# Side-chain edits at a nanobody interface with an anti-sigma factor antagonist

The surface covered by the nanobody spanned strands, loops and the C-terminal segment of its target, an anti-sigma factor antagonist from Terasakiella. It offered a mixture of aromatic, aliphatic and polar side chains.

Target sequence: MDISVREQGDECIVYISGKISFLDHDLFKEMIENMASSKAKTCILDLFDCTQLDSAGLGFFMHAHESFKQHEIELHVRNAHDHVERLLNIARFKDFMSINQLPAEEHLKHF

Starting nanobody: QVQLQESGGGLVQAGGSLRLSCAASGNISSIKSMGWYRQAPGKEREFVAAINSSGGKMYADSVKGRFTISRDNAKNTVYLQMNSLKPEDTAVYYCASGYGKYWGQGTQVTVSS

Predicted complex (target, then binder):
């Protein structure tokens, strides 16, 4: 897993690329902690370059949801596709967080 | 250290077609997705299309069905095929990568009515 972060006002965009697996626990946890200690009001996890997600990765998204809710940070997941989108749907993560619900007009914030 | 070079812009009549190219060079191993943006005079820059390393594509609603993004990974080049062009497509078109870290200089597209 690789992470690239863009800050834009009170919005923070985290670009995730590659595979999210149990090996990424410390990196994902560090991202959550940095966000929680920041002044951000919105966190967008952009999965456009994310190709795979395993069951440990689902746990990371749930941890992000719980931590950001506690710190009054809105969490949005965008551009989840193929395998990653299907896994999030099967696990019913749309019941807990915003997934693929941001308007396309927000596209400049992707690049 | 990534350099992006756009080409293929020009003047075209409404209903016409144009193909833009974006060649990437330098440290290309750091490149994942690439995309196209545009900016008309007096307007904010807006997203047009993007393609990821696996060929997954994303389009702005205003261009869906008219524009097609593609890539040639062997050439590190991304293309934008623009069909059924309208005067409102008139803009400078920019290639971008690195999640907005790297931008080309832009290529002018002008669609006459």
């Amino acid at each position: 897993m690789d992470i690239s972060v863009r800050e834009q006002g009170d919005e923070c965009i985290v670009y995730i690329s590659g595979k999210i697996s149990f090996l990424d626990h410390d990196l994902f946890k560090e991202m959550i902690e940095n966000m929680a200690s920041s002044k951000a009001k919105t966190c967008i996890l952009d999965l456009f370059d994310c190709t795979q997600l395993d069951s440990a990765g689902l746990g990371f998204f749930m941890h992000a949801h719980e931590s950001f809710k506690q710190h009054e940070i809105e969490l949005h997941v965008r551009n989840a596709h193929d395998h990653v989108e299907r896994l999030l749907n099967i696990a019913r993560f749309k019941d807990f967080m915003s997934i693929n619900q941001l308007p396309a007009e927000e596209h400049l914030k992707h690049f | 250290q990534v350099q992006l070079q756009e080409s293929g812009g020009g003047l075209v009549q409404a209903g016409g077609s144009l193909r833009l190219s974006c060649a990437a060079s330098g440290n290309i191993s750091s490149i994942k997705s690439m995309g196209w943006y545009r900016q008309a005079p007096g307007k904010e820059r807006e997203f047009v299309a993007a393609i990821n390393s696996s060929g997954g594509k994303m389009y702005a609603d205003s261009v869906k069905g008219r524009f097609t993004i593609s890539r040639d990974n062997a050439k590190n080049t991304v293309y934008l095929q623009m069909n059924s062009l309208k005067p409102e497509d008139t803009a400078v078109y920019y290639c971008a990568s690195g999640y907005g870290k790297y931008w080309g200089q832009g290529t002018q597209v002008t669609v006459s009515s």

All structures and changes in binding were computed, and none was confirmed by measurement. Residues were numbered sequentially along each chain, without an antibody scheme. Every edit was made in the nanobody, and each mutant was compared with its parent, the best design so far, called the working design.

## 1. Tyr99→Met

Tyr99, in CDR3, lay against target Ser4, Tyr15 and Phe111 and hydrogen-bonded to target Asp49. With methionine in its place, predicted engagement faded sharply. The mutant could not be placed reliably on the target, suggesting that a flexible thioether was a poor substitute for a rigid ring bearing a hydroxyl.

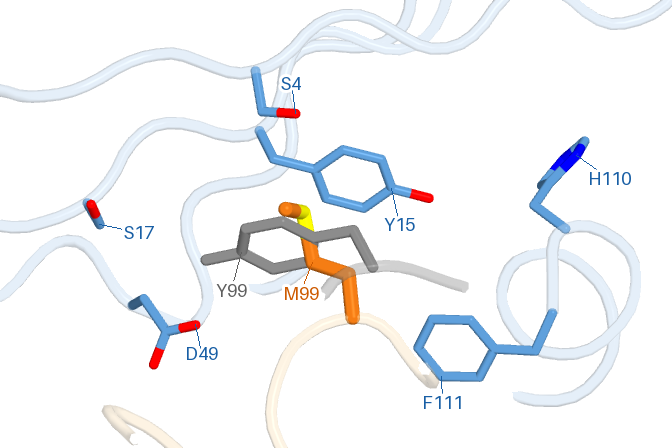
Tyr99→Met near target Tyr15, Asp49 and Phe111, with the old side chain gray, the new one orange and target residues blue. Dashes in these pictures mark polar contacts in a single prediction; a bond that most other predictions lack is treated as absent in the text.

## 2. Ser33→Thr

Ser33, in CDR1, touched target Phe48 and hydrogen-bonded to target Asp49 through both backbone and side chain. Predicted affinity for the threonine mutant went down. Thr33 reached target Phe111 but lost the backbone bond, while binder Lys32 left target Asp49. New hydrogen bonds formed elsewhere, so the contacts gave no clear explanation.

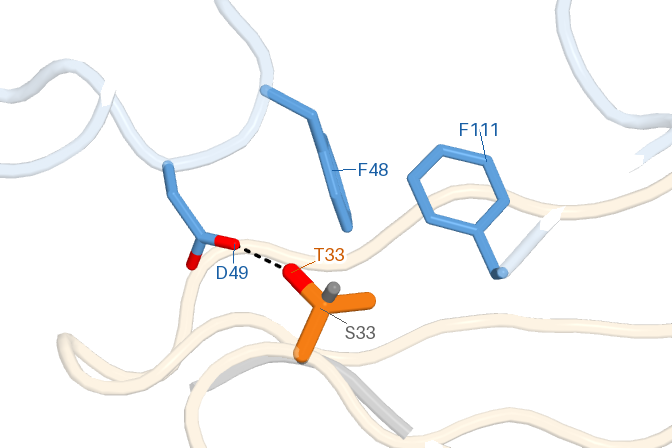
Ser33→Thr beside target Phe48, Asp49 and Phe111.

## 3. Tyr99→Leu

Leucine replaced the tyrosine that met target Ser4, Tyr15, Asp49 and Phe111. Modelled binding showed a large regression from the working design. No dependable pose emerged, which implied that hydrophobic bulk alone was insufficient here.

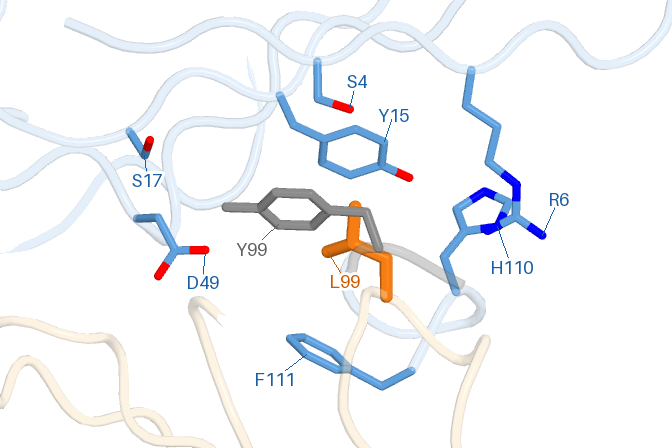
Tyr99→Leu with target Ser4, Tyr15, Asp49 and Phe111.

## 4. Ile31→Leu/Ser33→Pro/Gly35→Trp

Within CDR1, Ile31 had no persistent target contact, Ser33 engaged target Phe48 and Asp49, and Gly35 only grazed target Phe111. In a word, the prediction was better, and this mutant became the working design.

Trp35 packed against target Phe48, Leu108 and Phe111, plausibly filling a hydrophobic space that glycine had left open. Pro33 rested on target Phe48 and Asp49, while Leu31 still lacked a steady partner. Target Asp49 lost its hydrogen bonds to binder positions 33 and 99 but gained others from binder Ser53, and binder Tyr99 now bonded to target Ser17. This mutant alone could not apportion credit among the edits.

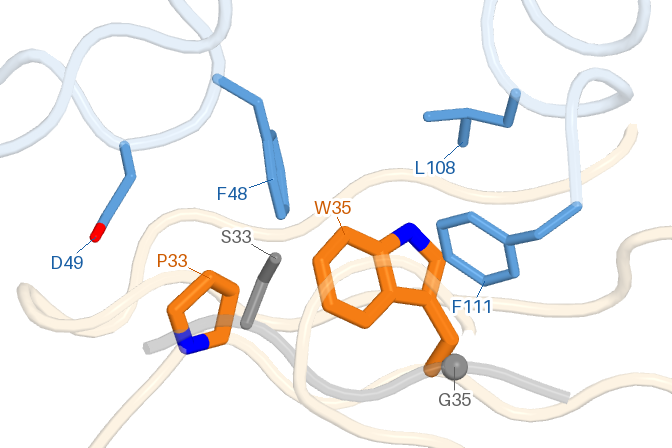
Ser33→Pro/Gly35→Trp with target Phe48, Asp49, Leu108 and Phe111.

## 5. Trp35→Tyr/Tyr99→Leu/Gly100→Asn

Trp35 contacted target Phe48, Leu108 and Phe111, Tyr99 met target Tyr15, Ser17 and Phe111, and Gly100 brushed that last ring. Computed engagement fell steeply with these edits, and no credible complex was obtained. Leucine at 99 had already fared badly alone and may have been sufficient cause.

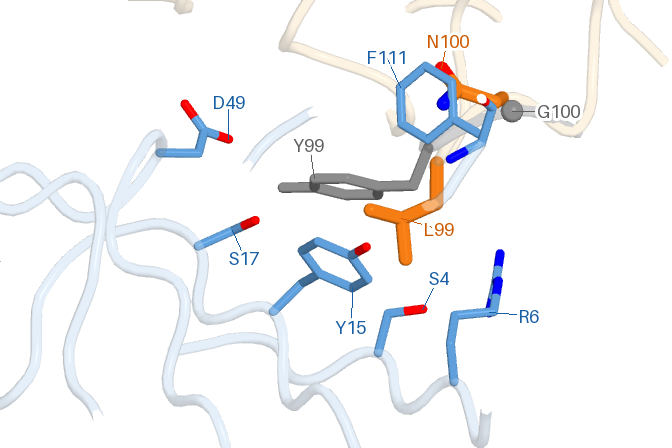
Tyr99→Leu/Gly100→Asn laid onto the earlier design's pose, near target Tyr15, Ser17 and Phe111.

## 6. Asn52→Ser

Asn52, in CDR2, packed against target Phe48 and Asp49 and hydrogen-bonded to the target's Phe48 backbone and His81. Predicted affinity dropped greatly with serine. Ser52 retained only the packing on target Phe48, probably because its short side chain could not span the polar partners that the amide had reached.

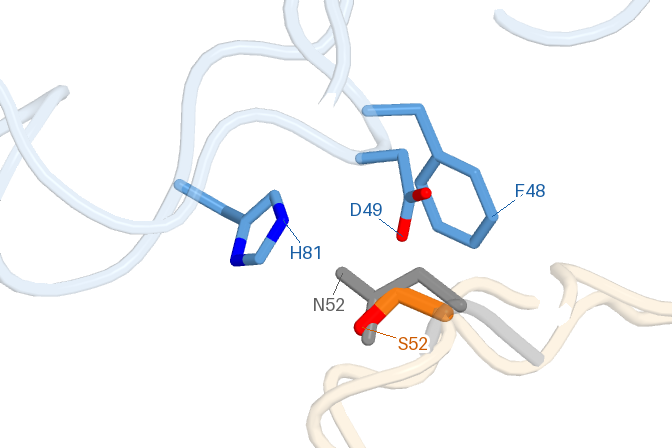
Asn52→Ser beside target Phe48, Asp49 and His81.

## 7. Pro33→Asn/Ala50→Tyr/Tyr99→Glu

Pro33 and CDR2's Ala50 both touched target Phe48, the proline also met target Asp49, and Tyr99 engaged target Tyr15, Ser17 and Phe111. The prediction was a severe step back from the working design, with the pose unresolved. Crowding at position 50 or the exchange of a ring for a carboxylate at 99 could have contributed.

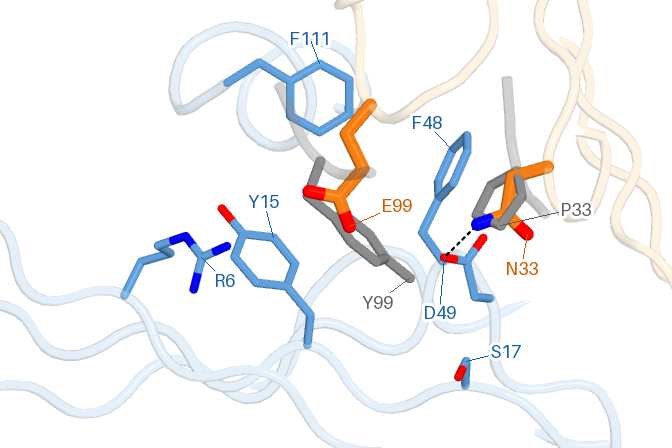
Pro33→Asn/Tyr99→Glu with target Tyr15, Ser17, Phe48 and Asp49.

## 8. Ile28→Thr/Lys32→Tyr/Asn52→Ser

Ile28 and Lys32 of CDR1 had no lasting target contacts, whereas Asn52 engaged target Phe48, Asp49 and His81. Put briefly, predicted binding was far worse. No reliable arrangement was found. The serine, unfavorable by itself, was a likely contributor, although effects on the shape of CDR1 could not be excluded.

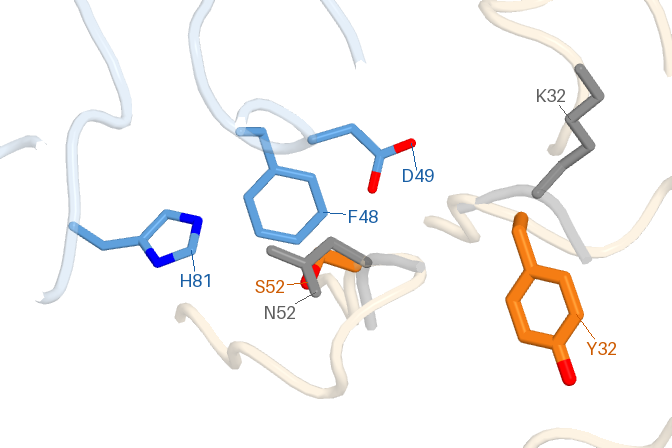
Lys32→Tyr/Asn52→Ser with target Phe48, Asp49 and His81.

## 9. Met58→Phe/Tyr99→Arg/Gly100→Ser

Met58, in CDR2, lay on target Phe48 and Asn79, Tyr99 met target Tyr15, Ser17 and Phe111, and Gly100 skimmed target Phe111. Engagement was expected to weaken greatly. The mutant's placement was uncertain; losing the tyrosine was a plausible cause, though inseparable from the accompanying edits.

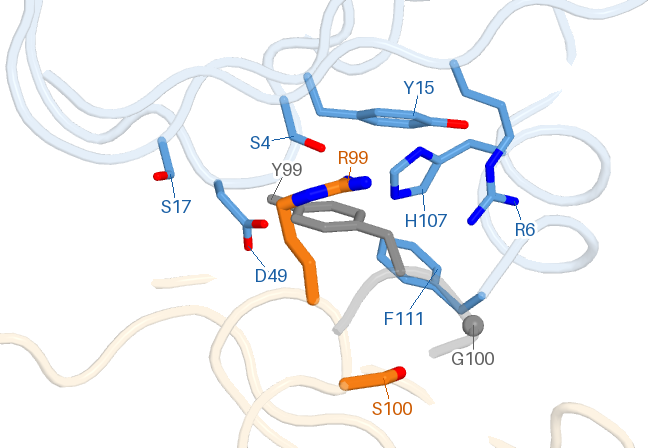
Tyr99→Arg/Gly100→Ser near target Arg6, Tyr15 and Phe111.

## 10. Asn52→Gly/Gly98→Lys/Tyr99→Leu

Asn52 bonded to target Phe48 and His81, Gly98 of CDR3 lightly touched target Arg6, and Tyr99 packed on target Tyr15 and Phe111. Predicted affinity went far down, and no trustworthy pose remained. The mutant lacked both the amide and the phenol, and its lysine may also have been repelled by target Arg6.

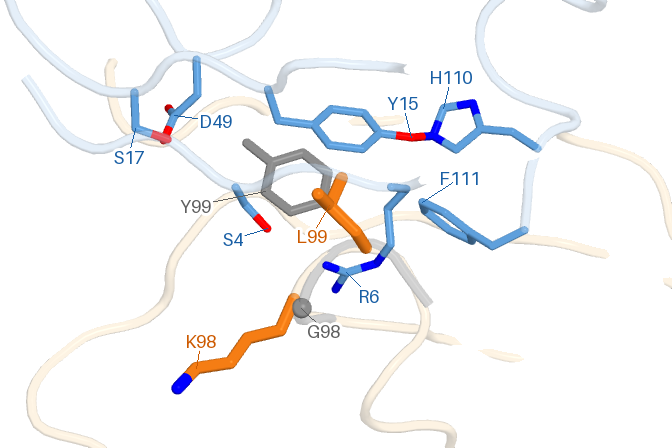
Gly98→Lys/Tyr99→Leu laid onto the earlier design's pose, near target Arg6, Tyr15 and Phe111.

## 11. Tyr99→Gln

Glutamine replaced the tyrosine that rested on target Tyr15 and Phe111 and bonded to target Ser17. The computed result was a major regression from the working design. With no well-defined complex, it appeared that hydrogen-bonding capacity without the ring was also inadequate.

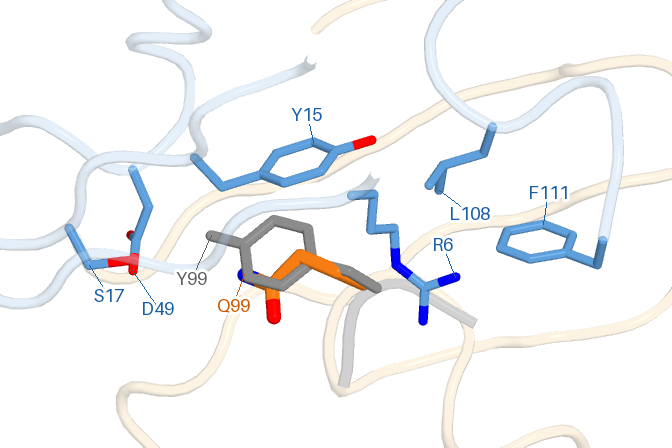
Tyr99→Gln with target Tyr15, Ser17 and Phe111.

## 12. Tyr99→Val

The same tyrosine, contacting target Tyr15, Ser17 and Phe111, was changed to a small branched residue. In short, the prediction was much worse. Val99 still touched target Tyr15 but lost the other partners, presumably because it was too short and had no hydroxyl. Binder Phe47 also lost contact with target Leu108.

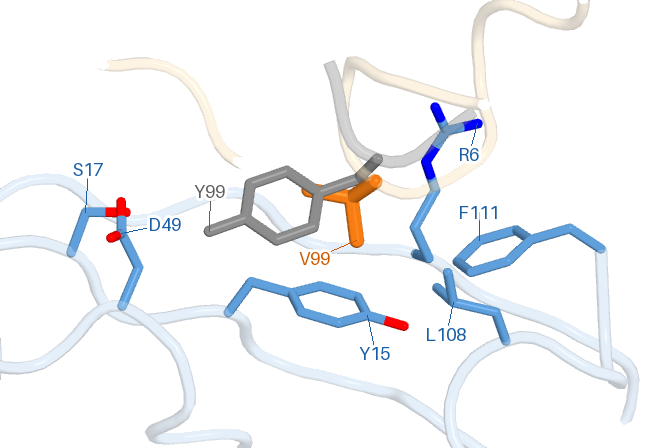
Tyr99→Val with target Tyr15, Ser17, Leu108 and Phe111.

## 13. Gly56→Tyr

Gly56, in CDR2, made only glancing contact with target Phe48. With tyrosine there, predicted engagement intensified, and the mutant became the working design. Tyr56 packed against target Phe48 and His81, probably covering ring surfaces that glycine could not reach. The gain came even though binder Tyr99 no longer packed on target Phe111.

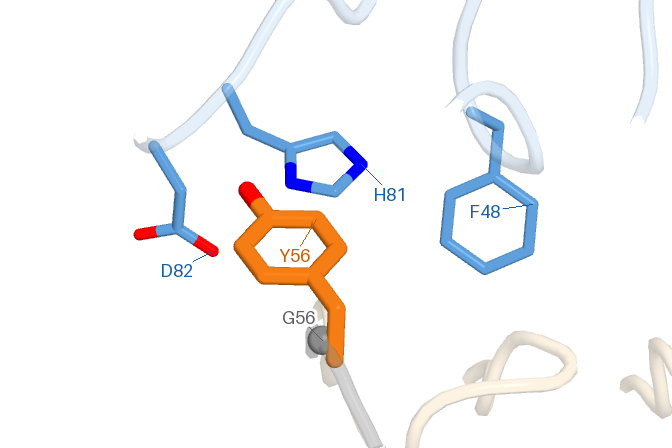
Gly56→Tyr beside target Phe48, His81 and Asp82.

## 14. Ala96→Gln/Tyr99→Asn/Gly100→Thr

In CDR3, Ala96 rested on target Phe111 and Gly100 grazed it, while Tyr99 now packed on target Tyr15 and bonded to target Ser17 and, through its backbone, target Arg6. Predicted affinity declined steeply. Gln96 kept the contact with target Phe111, but neither Asn99 nor Thr100 held a steady partner, suggesting that this stretch of the loop had disengaged.

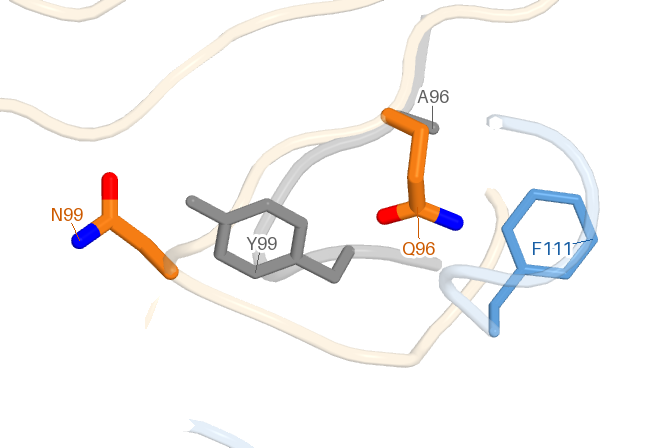
Ala96→Gln/Tyr99→Asn near target Phe111, with the old binder laid onto the new pose.

## 15. Ser54→Leu

Ser54, in CDR2, scarcely reached target Thr51. Leucine brought essentially no predicted change from the working design and was not carried forward. Leu54 did pack against target Thr51, but perhaps buried too little nonpolar surface to matter.

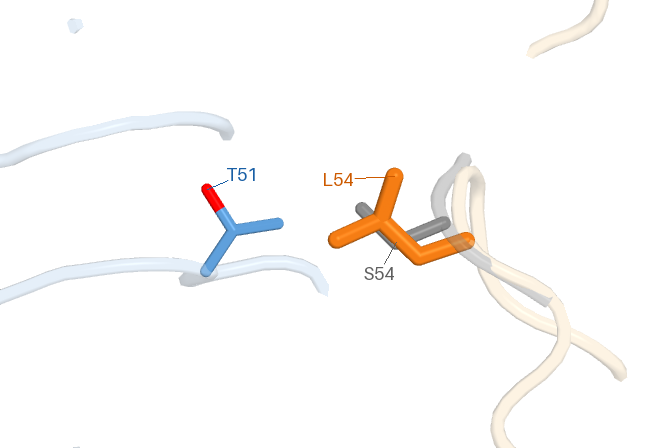
Ser54→Leu beside target Thr51.

## 16. Ile51→Met/Tyr56→Asp/Tyr99→Arg

Ile51 of CDR2 brushed target Phe48, Tyr56 covered target Phe48 and His81, and Tyr99 engaged target Arg6, Tyr15 and Ser17. Summed up, modelled binding was far worse. The mutant had no convincing placement, possibly because two interface rings had given way to charged groups, one of them an arginine near target Arg6.

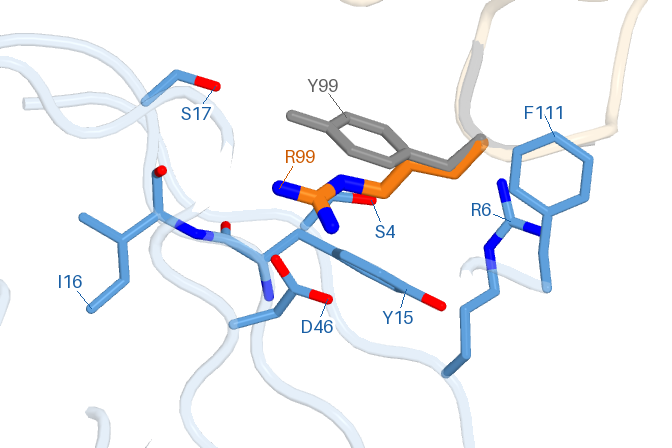
Tyr99→Arg laid onto the earlier design's pose, near target Arg6, Tyr15 and Ser17.

## 17. Asn52→Leu/Tyr59→Trp/Tyr99→Phe

Asn52 bonded to the backbone of target Phe48, Tyr59 of CDR2 just reached target Leu108, and Tyr99 met target Arg6, Tyr15 and Ser17. Predicted engagement faded drastically, leaving no reliable pose. Neither leucine nor phenylalanine could supply the former side-chain hydrogen bonds, a plausible cause, but the combination did not isolate the value of the tyrosine hydroxyl.

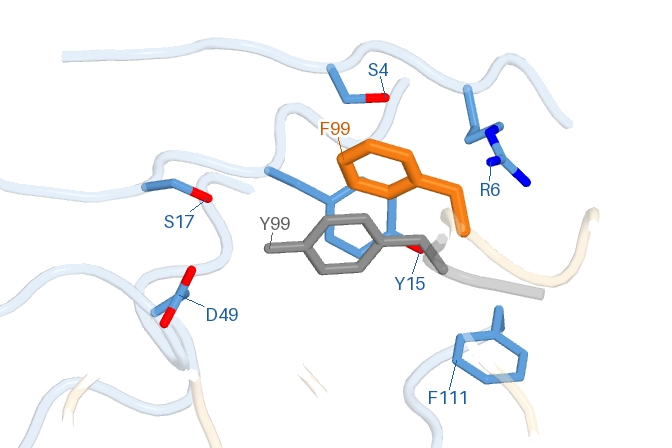
Tyr99→Phe laid onto the earlier design's pose, near target Arg6, Tyr15 and Ser17.

## 18. Tyr56→Trp

Tyr56 lay against target Phe48 and His81. Predicted affinity stayed about the same with tryptophan, and tyrosine was retained. Trp56 kept both partners, and binder Tyr37 gained a hydrogen bond to the backbone of target Phe111. Either ring was apparently large enough for this patch.

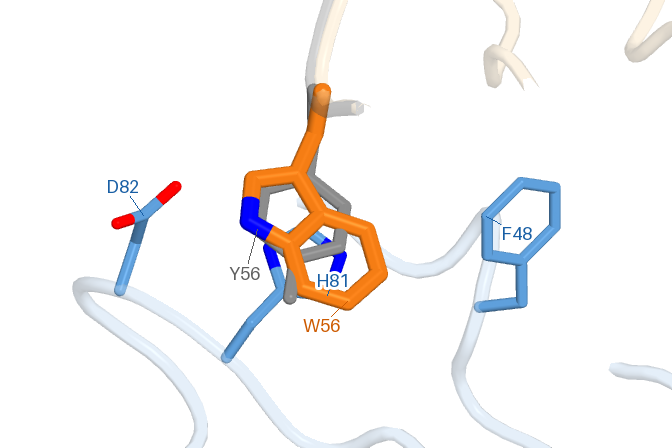
Tyr56→Trp beside target Phe48, His81 and Asp82.

## 19. Trp35→Gly

Trp35 now packed against target Phe48, His110 and Phe111 and hydrogen-bonded to that histidine. Restoring glycine gave a predicted regression from the working design, so tryptophan stayed. Gly35 made no sustained contact. This reversal isolated position 35 and supported the inference that the indole contributed by bridging the target's Phe48 loop and C-terminus.

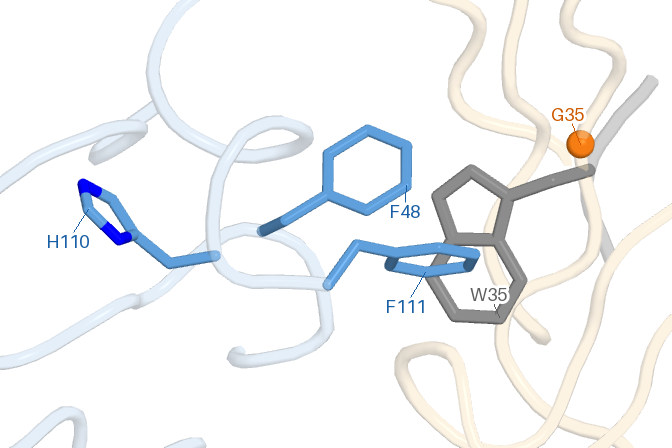
Trp35→Gly with target Phe48, His110 and Phe111.

## The resulting design and the target's preferences

The best design was mutant 13, which carried Ile31→Leu/Ser33→Pro/Gly35→Trp/Gly56→Tyr. It was predicted to bind far better than the starting nanobody, although its interface was modelled with only moderate confidence.

Final nanobody: QVQLQESGGGLVQAGGSLRLSCAASGNISSLKPMWWYRQAPGKEREFVAAINSSGYKMYADSVKGRFTISRDNAKNTVYLQMNSLKPEDTAVYYCASGYGKYWGQGTQVTVSS

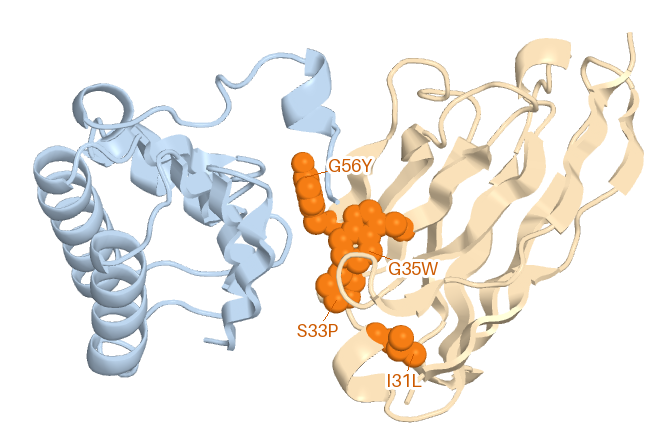
The whole final complex, with the target pale blue, the binder pale orange and side chains that differ from the start as orange spheres.

The predictions favored a binder that surrounded target Phe48 and reached neighboring rings with aromatic side chains. Tryptophan at binder position 35 linked that residue to target His110 and Phe111, and tyrosine or tryptophan at 56 linked it to target His81. Binder Pro33, Ala50 and Met58 added packing around target Phe48, while binder Tyr37, Ala96 and Trp103 lay against target Phe111. The separate value of binder Leu31 and Pro33 was never established.

Among polar contacts, the predictions favored asparagine at binder position 52, bonded to the backbone of target Phe48, and tyrosine at 99, resting on target Tyr15 and bonded to target Ser17. Binder Ser53 supplied hydrogen bonds to target Asp49 but was never varied. The changes to avoid were replacing Tyr99, shortening Asn52, emptying position 35 and, at least in the starting design, placing threonine at 33. Extra bulk at 54, or a ring larger than tyrosine's at 56, brought no predicted benefit.